Biochemist: The target is the delta subunit of ATP synthase from Calditrichota, possibly just one domain of it. The site is a mostly helical patch, and the binder is a nanobody, numbered sequentially along its chain.

Target: MSRVSKRYAKALFALSEETGKLDGVAADMEQLGETLRKSGDFFDFIKNPLISINEKEQTLDTLFKASLQGITLDFLHLLCRKKRLNVLDDIVDDFAVLMMEHRHQLKAEIVSAQPLDAAQADAIKKRLQELYGKEVLVSLKEDVGLIGGFRVFINGQVIDNSIRYQLNKLKEQLVA

Starting nanobody: EVQLVESGGGLVQAGGSLRLSCVASGITFGSLAMAWYRQPPGNERDWVATILGKLITYADSVKGRFTVSRDNAKNTLYLQMNSLEPEDTATYYCWDASNLIWGQGTLVTVSS

Backbone model:
């Protein structure tokens, strides 16, 4: 994530909080993130330096004017005028981090060699919430190259092997 | 010179269907967004739908009733309009982001 994208994300966050529009802007940023993930055409569009500022602004209007808050669309236009639309994906990610911090949430990625069932994933989530004192949002990923067990990536840290015993004990309590 | 020419408008009763076409001439059909807009009598031009490659977005008022498609080989953008209502009465315009141009419009009148 670049220093530039963090600056823009913080500016949008501060303005959105100051004007009481934070939840609406957060929903808009989630929509933009989903569009970037689902549409290679949109991803390529934001990354293309040969598209003029006016073409970028007009395309964003015709895609999003009806669905985004005015403040969010104005922000996209600002990115176009500053020639920074190409880092929109990073800005969306940085904004999501600010929202998680604001809501006292942590994101955890659980990487396992074999699929975890819902009860196992929930047990890990609850244990992480106890350890960190925050709500934990969990995503699951399989990595067949992982030798044994699972890894948890949370709060910039990696939890490996040592937590498996504790999670199994907690799982036994919940299933019983 | 690049031109967009809409066709397929006309008078239709409520509940009916029309298919609008927008044919590009003079250059390559653009790779950026294309869109349909409409201008109801006495009102501002309203957005209807946008297509950017495989990404298609619709105004809430037309979702489920209107379908956009494009045929790049024919340089043609389509708007299939079903379950038409009197509120759909407007001049419909095609727009192309690659060349920043509008078509001349085609009038759709939906009678009750």
């Amino acid at each position: 994530m670049s220093r530039v994208s963090k600056r823009y994300a913080k500016a949008l966050f501060a303005l959105s909080e100051e004007t009481g529009k934070l939840d609406g802007v957060a929903a808009d940023m989630e929509q933009l993130g989903e569009t970037l993930r689902k549409s290679g055409d949109f991803f390529d569009f934001i990354k293309n330096p040969l598209i003029s500022i006016n073409e970028k602004e007009q395309t964003l209007d015709t895609l999003f004017k009806a669905s985004l808050q005015g403040i969010t669309l104005d922000f996209l236009h600002l990115l176009c005028r500053k020639k920074r639309l190409n880092v929109l994906d990073d800005i969306v990610d940085d904004f999501a981090v600010l929202m998680m911090e604001h809501r006292h949430q942590l994101k955890a990625e659980i990487v396992s060699a074999q699929p975890l069932d819902a009860a196992q994933a929930d047990a890990i989530k609850k244990r992480l919430q106890e350890l960190y004192g925050k709500e934990v949002l969990v995503s699951l990923k399989e990595d067949v190259g992982l030798i044994g067990g699972f890894r948890v990536f949370i709060n910039g840290q990696v939890i490996d092997n040592s937590i498996r015993y504790q999670l199994n004990k907690l799982k036994e309590q919940l299933v019983a | 010179e690049v031109q967009l020419v809409e066709s397929g408008g006309g008078l239709v009763q409520a509940g009916g269907s029309l298919r609008l076409s927008c044919v590009a001439s003079g250059i390559t059909f653009g790779s950026l967004a294309m869109a349909w807009y409409r201008q109801p009598p006495g009102n501002e031009r309203d957005w209807v739908a946008t297509i950017l490659g495989k990404l298609i977005t619709y105004a809430d008022s037309v979702k489920g009733r209107f379908t956009v498609s494009r045929d790049n080989a024919k340089n043609t953008l389509y708007l299939q309009m079903n379950s038409l209502e009197p509120e759909d009465t407007a001049t419909y315009y095609c727009w192309d982001a690659s060349n920043l141009i509008w078509g001349q419009g085609t009038l759709v009148t939906v009678s009750s």

Structural biologist: Every structure and binding outcome here comes from computational prediction, with nothing measured.

Biochemist: What does L100->Q do, in the nanobody's CDR3?

Structural biologist: L100 rests against the target's Q58. Predicted binding is greatly reduced. The variant has no reliable placement on the target, so contacts cannot tell us why.

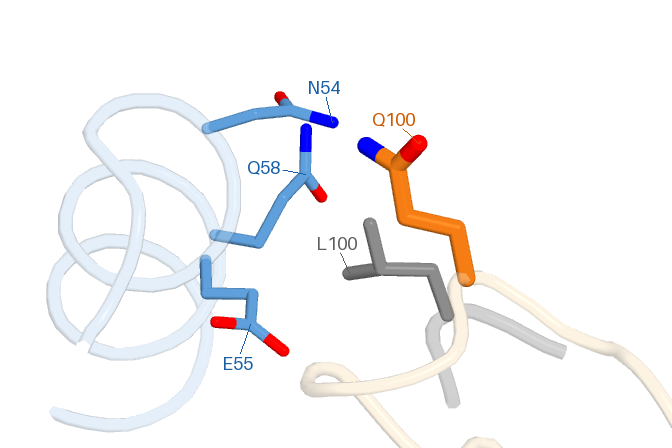
L100->Q overlaid on the earlier pose near N54, E55 and Q58, with the old side chain gray, the new one orange and target residues blue. Here and below, any dashes link polar atoms that lie close in one sampled model; a bond that most other predictions lack is treated as absent in the text.

Biochemist: And A35->P, in CDR1?

Structural biologist: A35 only grazes the target's T62. The substitution is predicted to be harmful, and the docking becomes uncertain. Proline lacks a backbone NH and may disturb the strand supporting the binding face.

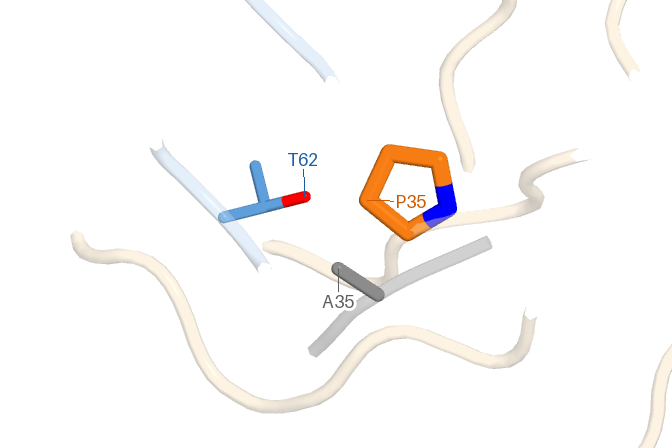
A35->P beside the target's T62.

Biochemist: What about W95->L, in CDR3?

Structural biologist: W95 lies against the target's Q58 and T62. Predicted binding is reduced. Leucine hardly reaches T62, and the nanobody's framework residue Y37 loses its hydrogen bond to that threonine. The broad ring probably both covers the helix and steadies neighboring contacts.

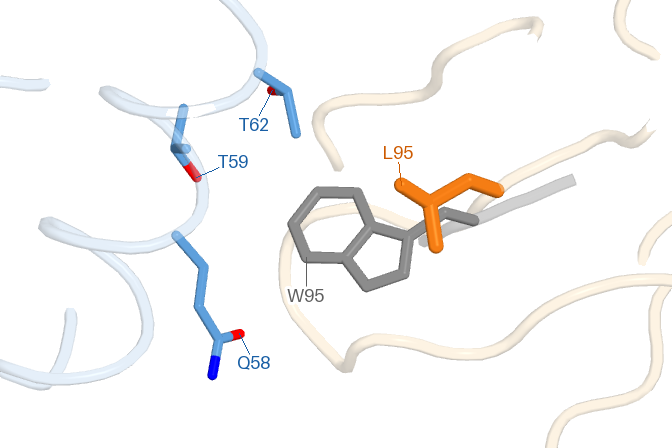
W95->L with the target's Q58, T59 and T62.

Biochemist: How does T50->W fare in CDR2?

Structural biologist: T50 contacts the target's T62 and L63, hydrogen bonding to both the side chain and backbone of T62. This is predicted to be very harmful, leaving no dependable binding mode. Tryptophan removes the hydroxyl and likely crowds a close fit.

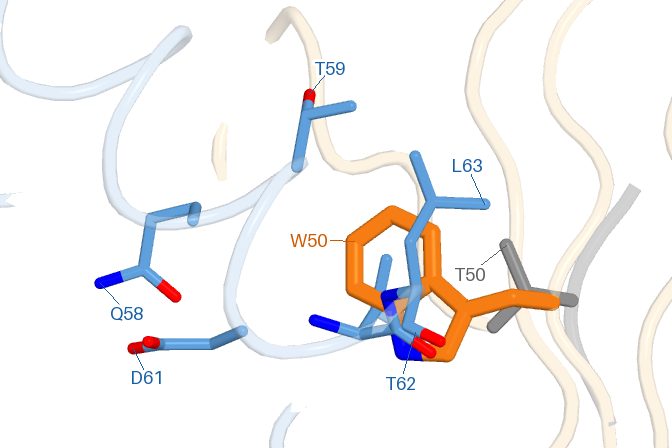
T50->W overlaid on the earlier pose near the target's T59, T62 and L63.

Biochemist: And L55->F, also in CDR2?

Structural biologist: L55 nestles among the target's T35, S39, F42 and L63. Predicted binding is sharply reduced, with no clear docking position. Both side chains are hydrophobic, so the rigid ring may simply be the wrong size or shape.

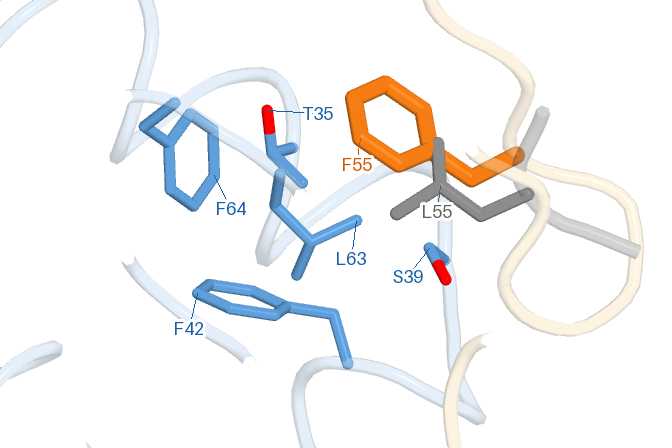
L55->F among the target's T35, S39, F42 and L63.

Biochemist: What happens with L32->Y, in CDR1?

Structural biologist: L32 leans on the target's I51 and E55. The substitution is predicted to be helpful, making this the best design so far. Tyrosine meets the same two residues, so the contacts don't explain the gain.

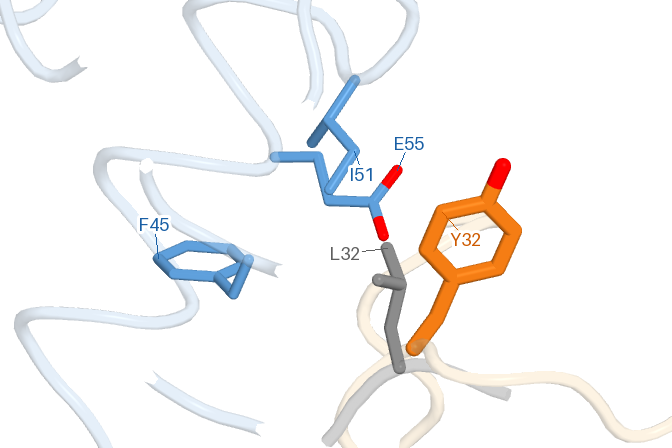
L32->Y near the target's F45, I51 and E55.

Biochemist: With Y32 in place, what about G53->A in CDR2?

Structural biologist: G53 just brushes the target's D41. Predicted binding is greatly reduced, and the nanobody's position becomes unclear. This turn may need backbone angles that glycine adopts easily, or lack room for even a methyl group.

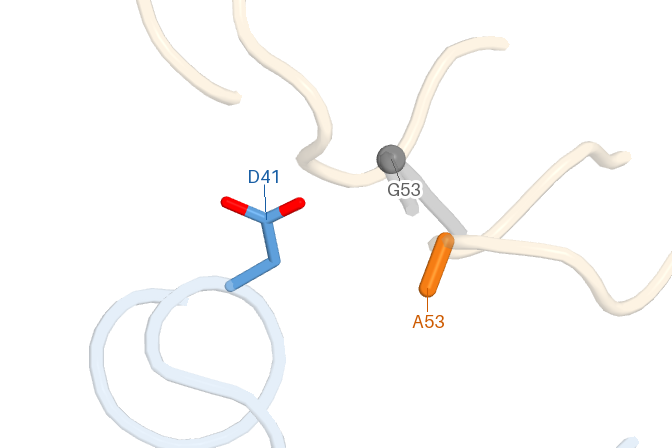
G53->A beside the target's D41.

Biochemist: And next door, L52->D?

Structural biologist: L52 sits against the target's D41, F42 and F45. The change is predicted to be very harmful, and no trustworthy complex emerges. A carboxylate would plausibly be unwelcome beside two aromatic rings and another negative charge.

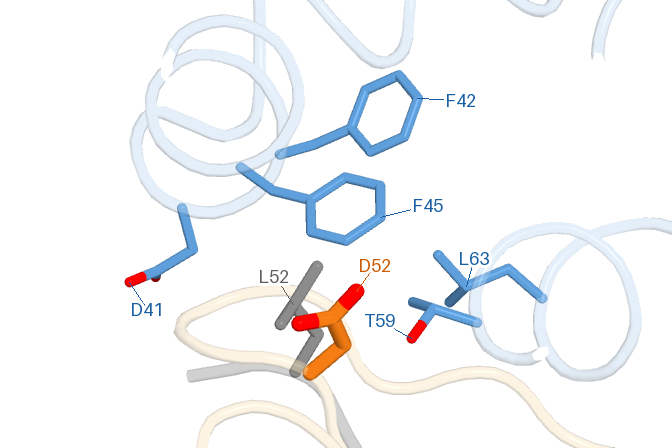
L52->D overlaid on the earlier pose near the target's D41, F42 and F45.

Biochemist: What about L52->F?

Structural biologist: Against leucine on those same three residues, predicted binding is reduced. Phenylalanine keeps them and adds the target's T59 and L63, while the nanobody's Y32 reaches F45. But framework residue W47 loses its hydrogen bond to the target's T62 backbone. The extra bulk may shift the binder, so more contact need not mean a better fit.

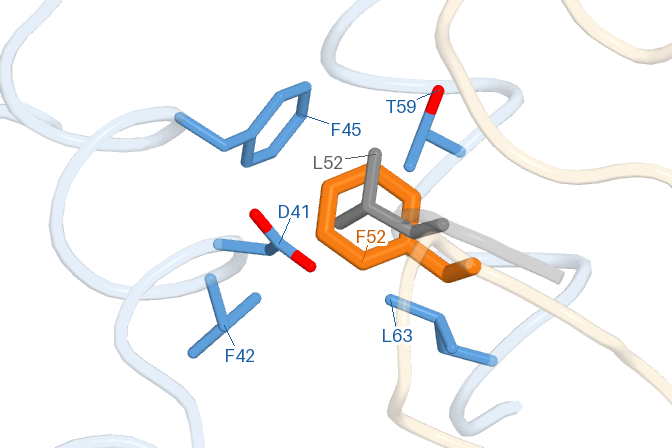
L52->F with the target's D41, F42, F45, T59 and L63.

Biochemist: How does G53->I do?

Structural biologist: It replaces the glycine skimming the target's D41, and is predicted to be very harmful. The docking is unresolved, as with alanine, which again suggests a turn with little tolerance for side chains.

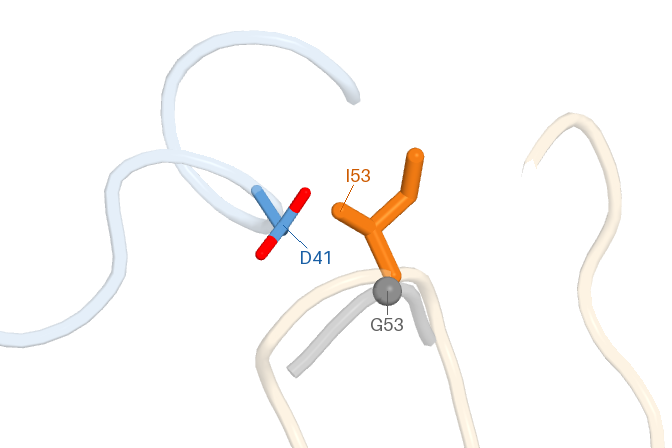
G53->I overlaid on the earlier pose beside the target's D41.

Biochemist: And L52->I?

Structural biologist: This swaps the leucine on the target's D41, F42 and F45 for its isomer. Predicted binding is greatly reduced, with no settled placement. Isoleucine branches closer to the backbone, so shape seems to matter as well as hydrophobicity.

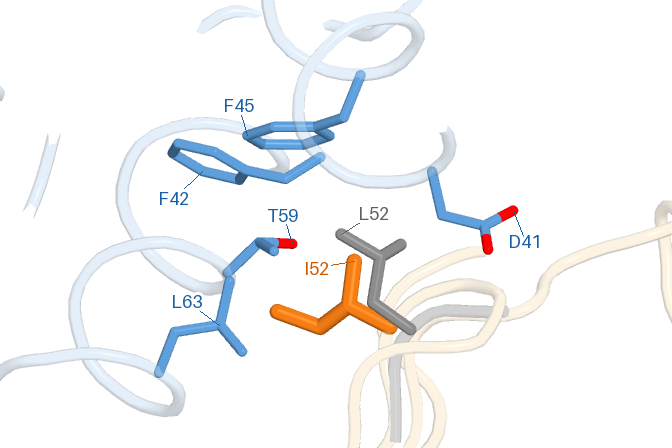
L52->I overlaid on the earlier pose near the target's D41, F42 and F45.

Biochemist: What does A97->M do in CDR3?

Structural biologist: A97 lightly touches the target's E55 and T59. Methionine is predicted to be very harmful, and the complex is poorly defined. There is probably too little space against the helix for a long side chain.

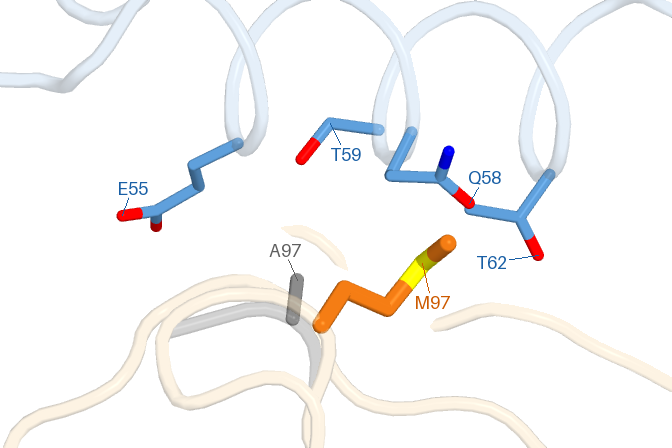
A97->M overlaid on the earlier pose near the target's E55, Q58 and T59.

Biochemist: What about L100->Q, now on the design carrying Y32?

Structural biologist: L100 still rests on the target's Q58. Predicted binding is improved, and this becomes the best design so far. Glutamine keeps that contact and adds a hydrogen bond to the target's N54, plausibly suiting this polar stretch. The same substitution is predicted to be very harmful alongside L32, so its effect appears to depend on the background, for reasons the contacts don't reveal.

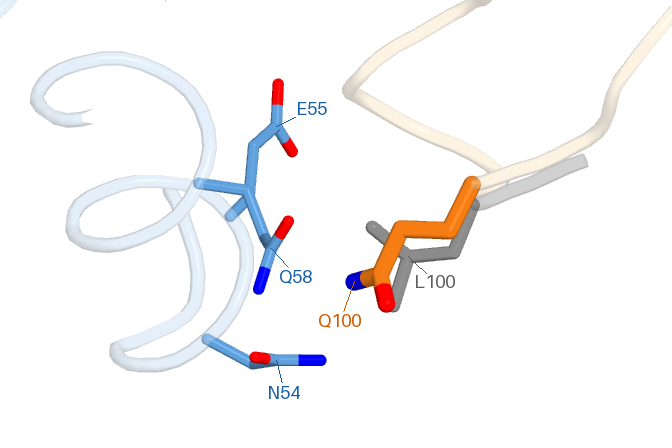
L100->Q with the target's N54, E55 and Q58.

Biochemist: Keeping Y32 and Q100, what of S98->T in CDR3?

Structural biologist: S98 hydrogen bonds to the target's E55. Predicted binding is steeply reduced, and no convincing arrangement appears. Threonine retains a hydroxyl, but its added methyl may crowd the loop or misdirect that bond.

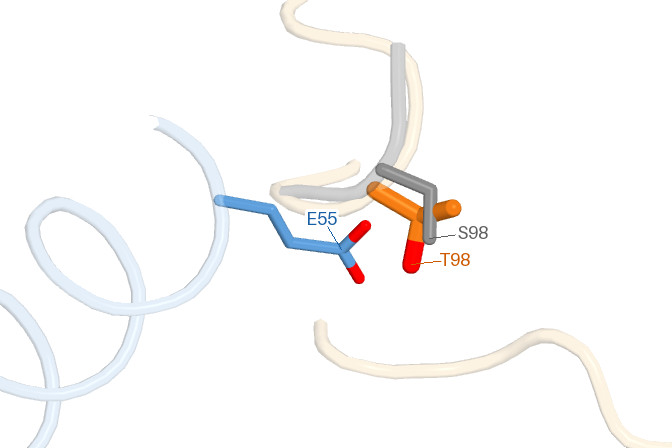
S98->T overlaid on the earlier pose beside the target's E55.

Biochemist: And Y32->S?

Structural biologist: In the best design so far, Y32 only grazes the target's E55. Serine is predicted to be helpful and is carried forward with Q100. It makes the same faint contact, so the gain is unexplained, though the ring appears dispensable.

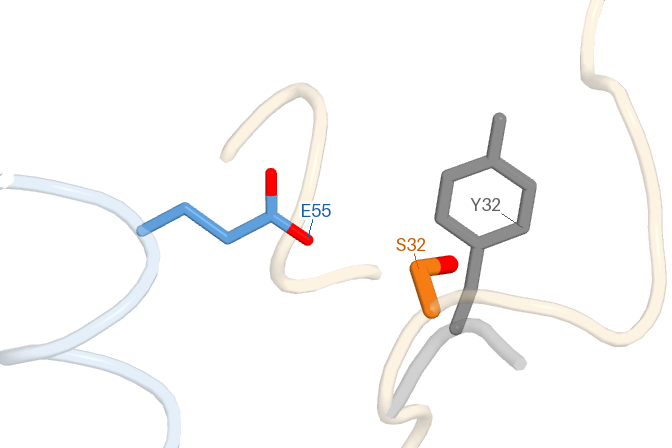
Y32->S beside the target's E55.

Biochemist: How does L52->I fare with S32 and Q100 present?

Structural biologist: L52 still lies on the target's D41, F42 and F45. The substitution is again predicted to be very harmful, with uncertain docking. Seeing this in two backgrounds strengthens the case for leucine's particular shape.

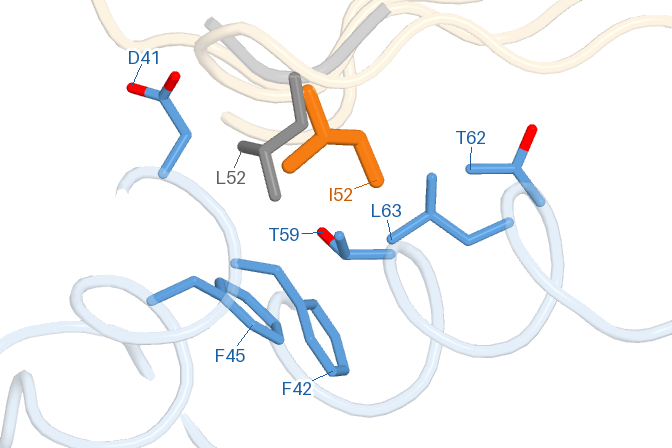
L52->I overlaid on the earlier pose near the target's D41, F42, F45 and L63.

Biochemist: What about K54->L, in CDR2?

Structural biologist: K54 hydrogen bonds through its backbone to the target's D41. Predicted binding is reduced. That bond survives, so the contacts give no explanation, although losing a positive charge near an aspartate could contribute.

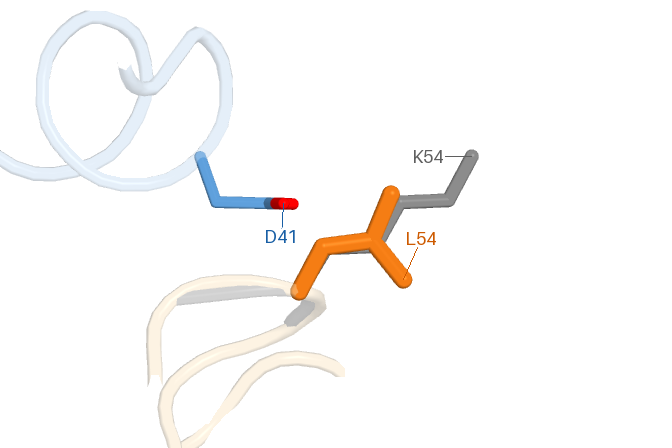
K54->L beside the target's D41.

Biochemist: And W95->N?

Structural biologist: W95 covers the target's Q58 and T62, and replacing it is predicted to be very harmful. Asparagine makes no lasting contact, and the nanobody's Q100 trades its hydrogen bond with the target's N54 for one with Q58. As with leucine, a smaller side chain seems unable to stand in for the ring.

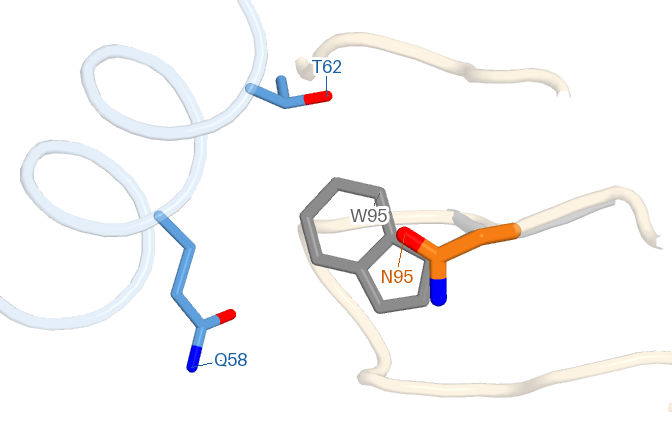
W95->N with the target's Q58 and T62.

Biochemist: Which design is best overall?

Structural biologist: The one carrying L32->S, reached by way of tyrosine, and L100->Q. Its predicted binding is greatly improved over the start, and its interface is modelled with confidence.

Final nanobody: EVQLVESGGGLVQAGGSLRLSCVASGITFGSSAMAWYRQPPGNERDWVATILGKLITYADSVKGRFTVSRDNAKNTLYLQMNSLEPEDTATYYCWDASNQIWGQGTLVTVSS

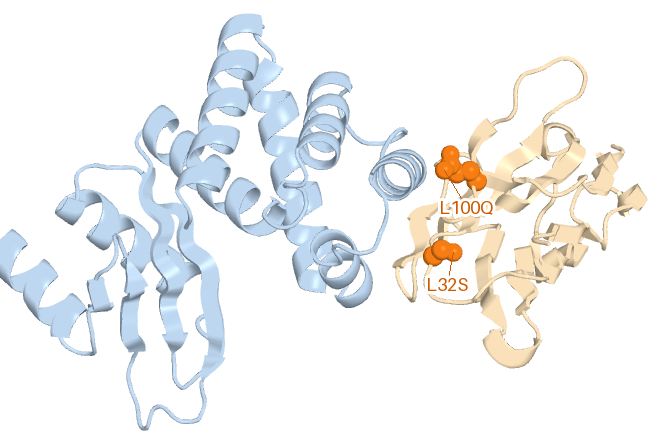
The final complex, with the target pale blue, the binder pale orange and the changed side chains, S32 and Q100, as orange spheres.

Biochemist: So what does this target want from a binder?

Structural biologist: The predictions favor a closely fitted CDR2, with the binder's L52 and L55 on the hydrophobic patch formed by the target's F42, F45 and L63. Between them, they favor glycine at 53 and lysine at 54, whose backbone bonds to the target's D41.

The target's T62 is a hub, hydrogen bonded by the binder's Y37, W47 and T50 and covered by the large ring of W95. Along the same helix, the binder's small S98 bonds to E55, and Q100 bonds to N54, though glutamine is favored only once L32 has been replaced. Serine is preferred at binder position 32, which contributes little direct contact.

The predictions argue against extra bulk at binder positions 50, 53, 55, 97 and 98, proline at 35, leucine at 54 and a smaller residue at 95. At 52 they disfavor a negative charge, an aromatic ring and even leucine's own isomer.